Target, the transcriptional regulator MraZ: MFSGAFRPKVDAKGRLAIPKQYRDQLDRGAVISIGPETVLTIYPKTEWDNLRDVLRSPLTATPEQRELSRAMSALAVPCEFDAQGRVTLSHEQRRLAGIEPESTTVVIGNQTVVEIWAEARWDSYSAGAFSNFTDNVNKVTRSI

Starting binder, a nanobody (VHH): EVQLVESGGGLVQAGGSLRLSCVASGIAVSTETMAWYRQPPGNERDWVATIVDELKAYADSVKGRFTVSRDNAKNTLYLQMNSLEPEDTATYYCWDNDDFIWGQGTLVTVSS

Backbone model:
């Protein structure tokens, strides 16, 4: 189970530190590929297997699901951590996700997966997604 | 139980050609997303090529020179490397993206 948010910097070679609490749950292996909104996503093996079963089912998979599976597989890279707990993002992955060299990212636990966002894309996305949350925070602040 | 065994590495002169093989057991290469990676001396592993179904994808640095293919009857993944350059010197690894299994690697050295 992945939860929380962190804001690490990616280095000039595309390496990004992943929190130890996430890495501890990825010891059976993981891949980094694309997810919704072109967000880079770390899929643990169990979640990758589930996704493959759905998208490549000979009984139920549509041509569109097969095409999506093919694209995600082509973009997938092994998620292996170096001695400093960093993963390397491919150049194509960084390009698709809008991650510039030496920029800040937002690394988010999303229950079964870990998401990696360019900071600007996360800030833009979350502004809309958190509108009700912002209103509730304002109400609590004024009631104190 | 899943094993990948690379072979075909060696010393080759710049401009030469070499074909790497990755023999699989415990899985069928025809149903897997398979890839080649390489690790230059003192550097991190770099993606080279991926094959999934009929789709073949290549890193920009090898496009037009390298070809990934497979022989389903021999359960073998291939990497044909042409017009080799000294920058292609690396240990080459076969990767099964669906089982998260690496081969042991085979060393390719490209000399001047």
């Amino acid at each position: 189970m992945f939860s929380g948010a962190f804001r690490p910097k990616v280095d000039a070679k595309g390496r990004l530190a992943i929190p130890k609490q996430y890495r501890d749950q990825l010891d059976r292996g993981a891949v980094i590929s694309i997810g919704p909104e072109t967000v880079l996503t770390i899929y643990p093996k169990t979640e990758w297997d589930n996704l493959r079963d759905v998208l490549r089912s000979p009984l139920t998979a549509t041509p569109e699901q097969r095409e999506l599976s093919r694209a995600m597989s082509a973009l997938a890279v092994p998620c292996e951590f170096d001695a400093q707990g960093r993963v390397t993002l491919s150049h194509e992955q960084r390009r698709l996700a809008g991650i510039e060299p030496e920029s800040t990212t937002v690394v988010i636990g999303n229950q079964t997966v870990v998401e990696i966002w360019a900071e600007a894309r996360w800030d833009s996305y979350s502004a809309g997604a958190f509108s009700n949350f912002t209103d509730n925070v304002n109400k609590v602040t004024r009631s104190i | 139980e899943v094993q990948l065994v690379e072979s075909g590495g060696g010393l080759v002169q710049a401009g030469g050609s070499l074909r790497l093989s990755c023999v699989a057991s415990g899985i069928a290469v025809s149903t897997e997303t398979m890839a080649w990676y390489r690790q230059p001396p003192g550097n991190e592993r770099d993606w080279v090529a991926t094959i999934v179904d009929e789709l073949k994808a290549y890193a920009d640095s090898v496009k037009g020179r390298f070809t990934v293919s497979r022989d389903n009857a021999k359960n073998t993944l291939y990497l044909q490397m042409n017009s080799l350059e000294p920058e292609d010197t690396a240990t080459y690894y076969c990767w099964d993206n669906d089982d998260f299994i690496w081969g042991q690697g085979t060393l390719v050295t490209v000399s001047s």

The site on MraZ includes helical residues (Lys45, Trp48, Arg52, Arg56, Arg66, Arg70, Ser73, Ala74), strand residues (Arg15, Ala30, Val31) and loop residues (Gly29, Ala76, Pro78, Glu80). Numbering runs sequentially along each chain, rather than by an antibody scheme. All structures and binding effects here are computed, and none has been tested by experiment. Every mutation is in the binder, and each mutant is made from, and compared with, the best design so far.

What happens with p.Asp53Gly, in CDR2?

Prediction: The mutation is harmful. Asp53 forms salt bridges with the target's Arg56, Arg66 and Arg70, whereas the glycine mutant cannot be placed reliably on MraZ. Glycine has no side chain, so the likely cost is losing a carboxylate that fits this positive cluster.

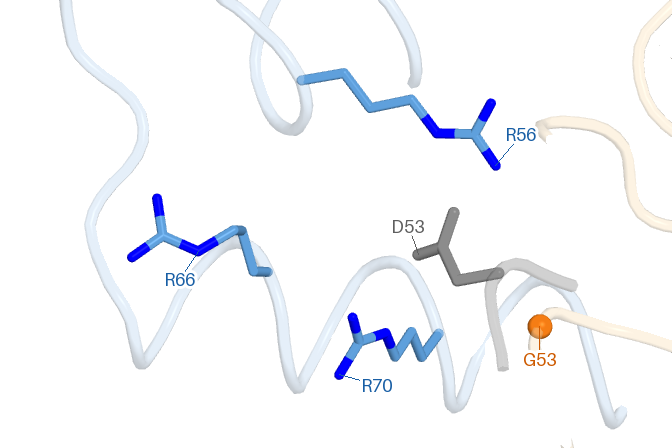
The p.Asp53Gly mutation beside target Arg56, Arg66 and Arg70, with the old side chain in gray, the new in orange and target residues in blue. Only one of the repeated predictions is pictured each time, with dashes for its possible hydrogen bonds; the discussion ignores those that don't recur across predictions.

How does p.Asn97Gln, in CDR3, fare?

Prediction: It is harmful. Asn97 only grazes the target's Val31, Trp48, Ser73 and Ala76, yet with glutamine the binding mode becomes uncertain. The amide is retained, so the extra methylene may be too much for the space available.

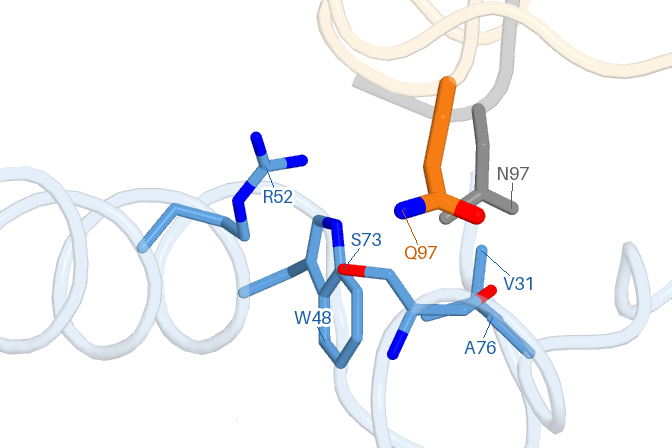
The p.Asn97Gln mutation with target Val31, Trp48, Arg52, Ser73 and Ala76.

What does p.Asp98Tyr do in the same loop?

Prediction: Tyrosine here is harmful. Asp98 lies against the target's Arg52, forms a salt bridge with it, and makes backbone hydrogen bonds to target Lys45 and Arg52. The mutant has no dependable modeled placement. A bulky, neutral ring probably cannot replace the charge pairing.

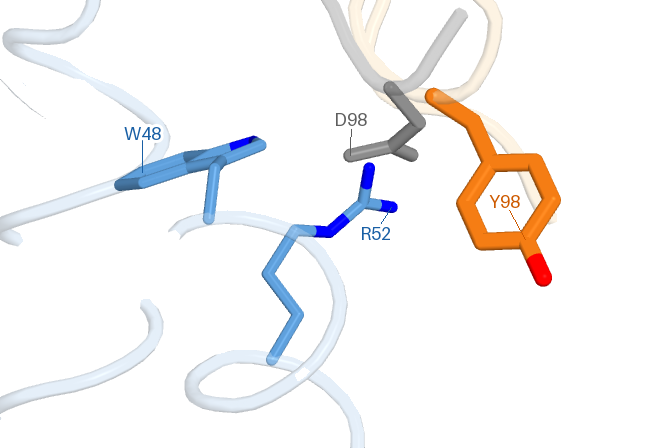
The p.Asp98Tyr mutation with target Trp48 and Arg52.

What is the effect of p.Asp99Val, one position along?

Prediction: The effect is harmful. Asp99 makes only faint contact with the target's Lys45, but the valine mutant does not settle into a clear position. So light a contact explains little; a branched, nonpolar side chain may simply suit this part of CDR3 poorly.

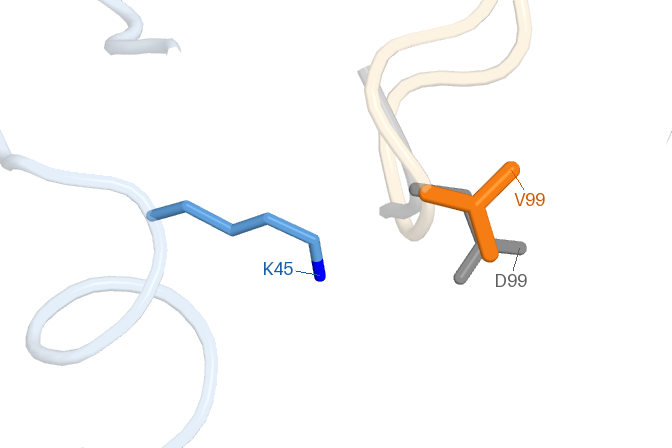
The p.Asp99Val mutation with target Lys45.

What follows from p.Phe100Met, also in CDR3?

Prediction: This mutation is helpful, and the mutant becomes the best design so far. Methionine nestles against the same target residues as phenylalanine: Gly29, Ala30, Val31, Lys45 and Trp48. Its flexible, hydrophobic chain may follow that surface better than a rigid ring. The gain comes even though binder Asp98 loses its backbone hydrogen bond to target Lys45.

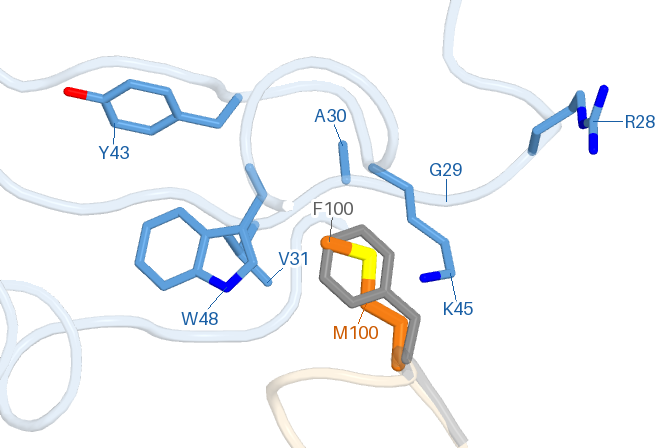
The p.Phe100Met mutation with target residues including Gly29, Ala30, Val31, Lys45 and Trp48.

With Met100 in place, what does p.Asp53Glu do?

Prediction: It is harmful. In this design Asp53 pairs with the target's Arg56 and Arg70, while glutamate pairs only with Arg70. Binder Asp98 also loses a hydrogen bond to target Trp48. The charge is unchanged, which suggests that the longer side chain puts it in a less useful place.

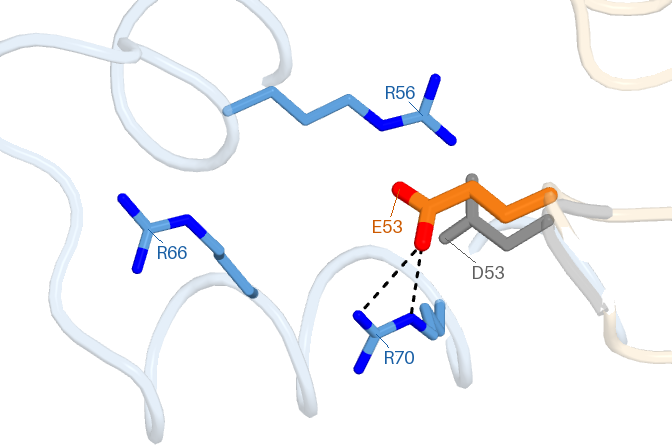
The p.Asp53Glu mutation with target Arg56, Arg66 and Arg70.

How does p.Val52Leu, in CDR2, turn out?

Prediction: Leucine is very harmful. The binder's Val52 rests against target Arg70, Ser73 and Ala74, and the mutant has no convincing arrangement on MraZ. Both residues are hydrophobic, so size and shape are the likely issue: leucine reaches farther and may crowd the helical surface.

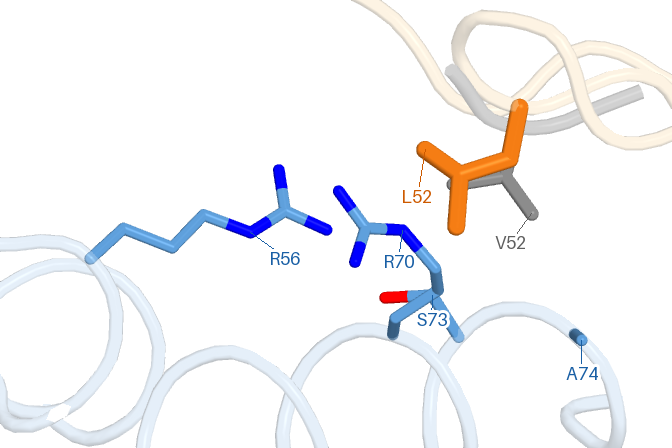
The p.Val52Leu mutation with target Arg56, Arg70, Ser73 and Ala74.

What does p.Asp98Tyr do in the Met100 background?

Prediction: Here it is very harmful. Asp98 now hydrogen-bonds to the target's Trp48, besides its packing and salt bridge with target Arg52. Tyrosine again leaves the complex poorly defined, consistent with a preference for a small acidic residue.

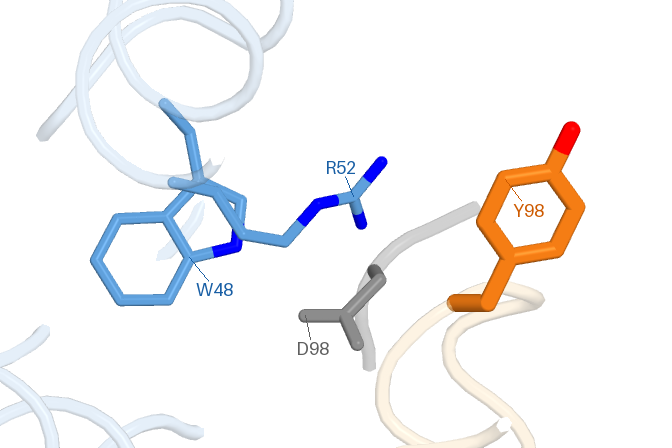
The p.Asp98Tyr mutation with target Trp48 and Arg52.

What comes of p.Leu55Gln, in CDR2?

Prediction: The result is strongly harmful. Leu55 leans on the target's Arg70, and with glutamine no trustworthy placement emerges. Arginine has a hydrocarbon stem beneath its charged tip, and leucine may cover that stem better than a polar amide can.

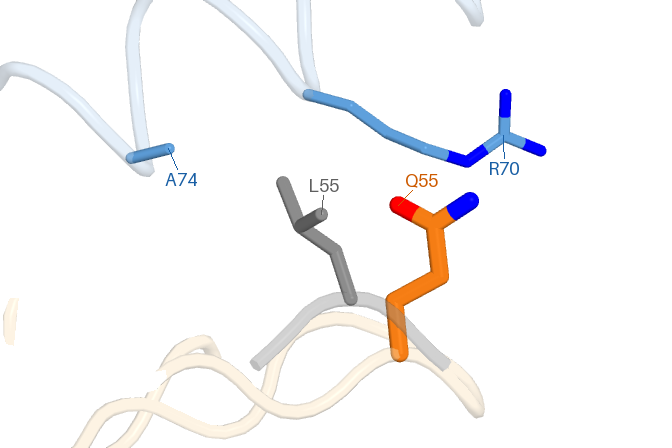
The p.Leu55Gln mutation with target Arg70 and Ala74.

What about p.Val29Ile, in CDR1?

Prediction: It is helpful, and Ile29 is carried forward with Met100. Neither valine nor isoleucine makes lasting contact with MraZ, and binder Val52 loses its packing against target Ala74. The contacts therefore do not explain the gain. The extra carbon might support the loop from within the nanobody.

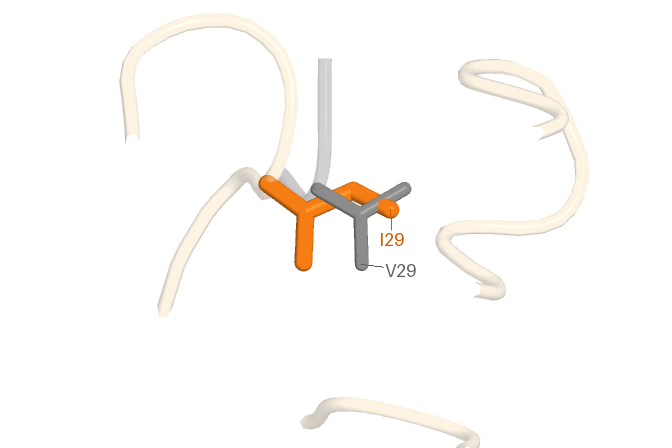
The p.Val29Ile mutation, with no target residue near enough to be drawn.

How does p.Asp53Glu behave once Ile29 is present?

Prediction: Glutamate is again harmful. Asp53 packs against the target's Arg70 and forms salt bridges with Arg56 and Arg70; Glu53 keeps only the Arg70 salt bridge. Binder Val52 regains contact with target Ala74, but that apparently does not make up for the poorer fit.

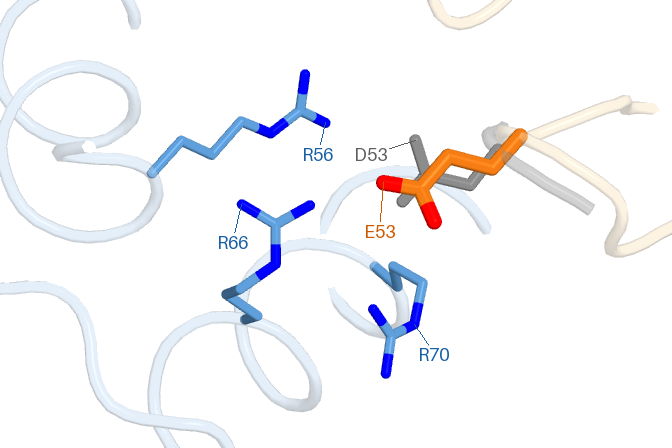
The p.Asp53Glu mutation in the Ile29 background, with target Arg56, Arg66 and Arg70.

What is the outcome of p.Glu32Lys, in CDR1?

Prediction: The mutation is very harmful. Glu32 just brushes the target's Arg52, and lysine brings a positive charge close to that positive residue. Repulsion is the likely cause, since charges can act on each other with little direct contact.

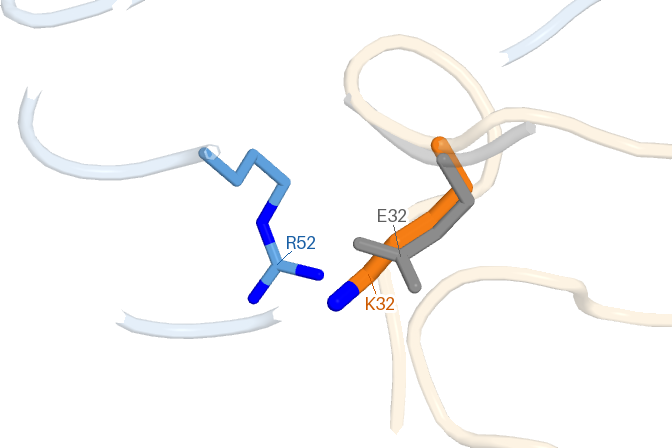
The p.Glu32Lys mutation with target Arg52.

What does p.Ala57Val do in CDR2?

Prediction: Valine is helpful, and it joins Ile29 and Met100 in the best design so far. Ala57 has no persistent contact with MraZ, while Val57 lightly reaches the target's Ala74. It may add a little hydrophobic cover at the edge of the interface, though so faint a contact is only a partial explanation.

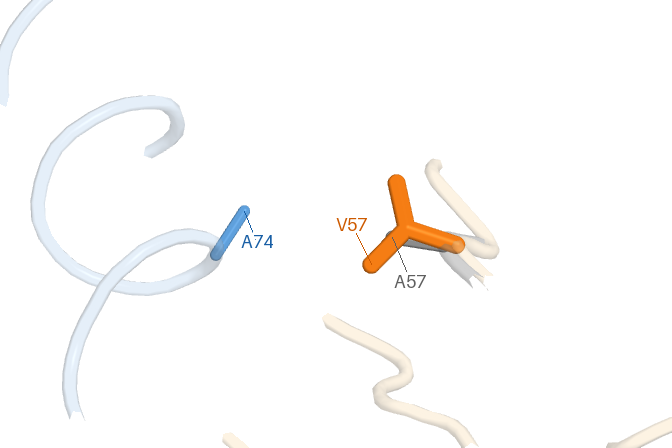
The p.Ala57Val mutation with target Ala74.

Back in CDR3, how does p.Asp99Ile fare?

Prediction: It is harmful. Isoleucine skims the target's Lys45 just as aspartate does, so the contacts offer no explanation. Like valine, it is nonpolar and branches next to the backbone, and either property could disfavor it here.

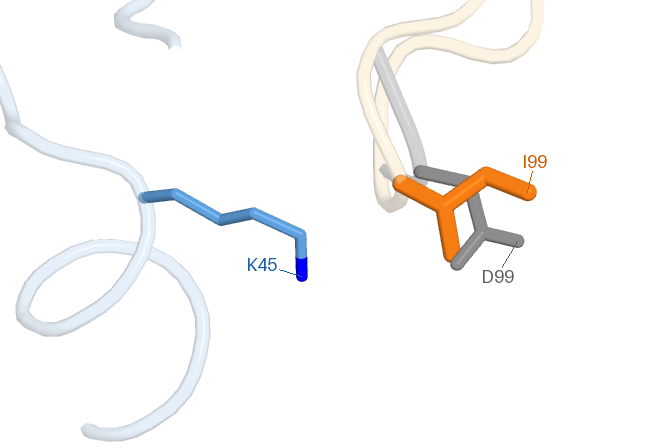
The p.Asp99Ile mutation with target Lys45.

And what happens with p.Asp99Asn?

Prediction: Asparagine is harmless, performing about as well as aspartate, so Asp99 stays. The marginal contact with target Lys45 is unchanged. Asparagine keeps aspartate's shape and polarity without its charge, suggesting that the charge is dispensable at this position.

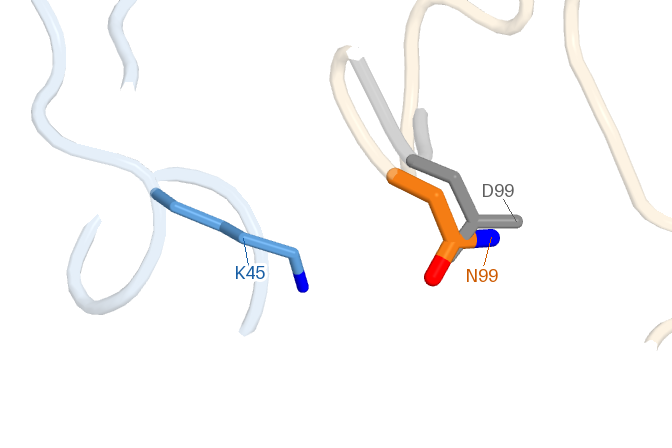
The p.Asp99Asn mutation with target Lys45.

What results from p.Asp53Thr?

Prediction: Threonine is strongly harmful. In this design Asp53 forms salt bridges with the target's Arg56, Arg66 and Arg70 and packs against Arg70; Thr53 hardly reaches Arg70. Binder Thr33 gains a hydrogen bond to target Arg56, apparently too little to compensate. Together with the glycine and glutamate mutants, this suggests that position 53 needs both aspartate's charge and its length.

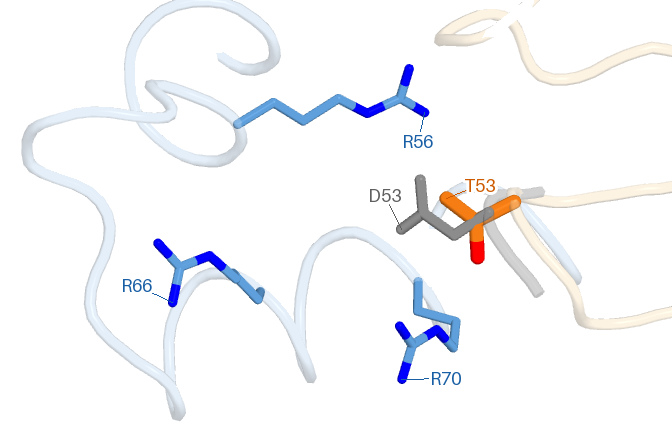
The p.Asp53Thr mutation with target Arg56, Arg66 and Arg70.

The best design overall carries p.Val29Ile, p.Ala57Val and p.Phe100Met. It is predicted to be a large improvement on the starting nanobody, although confidence in its modeled interface is only moderate.

Final sequence: EVQLVESGGGLVQAGGSLRLSCVASGIAISTETMAWYRQPPGNERDWVATIVDELKVYADSVKGRFTVSRDNAKNTLYLQMNSLEPEDTATYYCWDNDDMIWGQGTLVTVSS

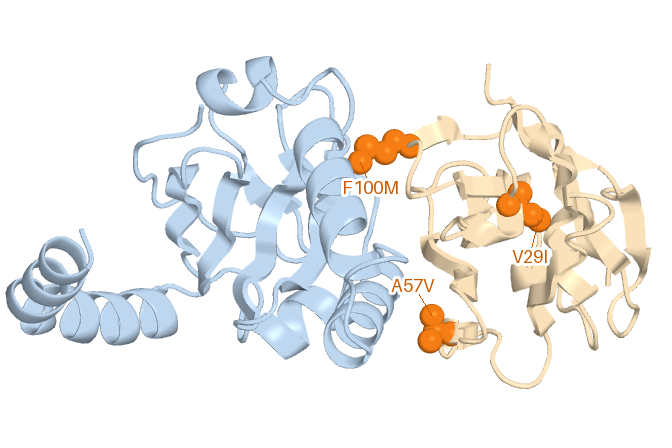
The final complex, with MraZ in pale blue, the nanobody in pale orange and the side chains that differ from the start as orange spheres.

For MraZ, the predictions favor short acidic side chains facing its arginines: binder Asp53 at target Arg56, Arg66 and Arg70, and binder Asp98 at target Arg52 and Trp48. They also favor hydrophobic residues of the appropriate size: binder Val52 and Leu55 against target Arg70, and flexible Met100 against the surface around target Val31 and Trp48. At the margins, they prefer Ile29 and Val57 in the binder, and accept either aspartate or asparagine at position 99.

Other contacts support the modeled interface but are not probed by mutation. Binder Tyr37, Trp95 and Trp102 pack against target Pro78, and binder Thr33 hydrogen-bonds to target Ser73. Binder Glu44 and Arg45 pair with target Arg15 and Glu80, respectively.

The predictions argue against a positive charge near target Arg52, and against removing or lengthening the acid at binder position 53. They also disfavor longer side chains at binder positions 52 and 97, a polar amide at 55, a bulky ring at 98, and branched nonpolar residues at 99.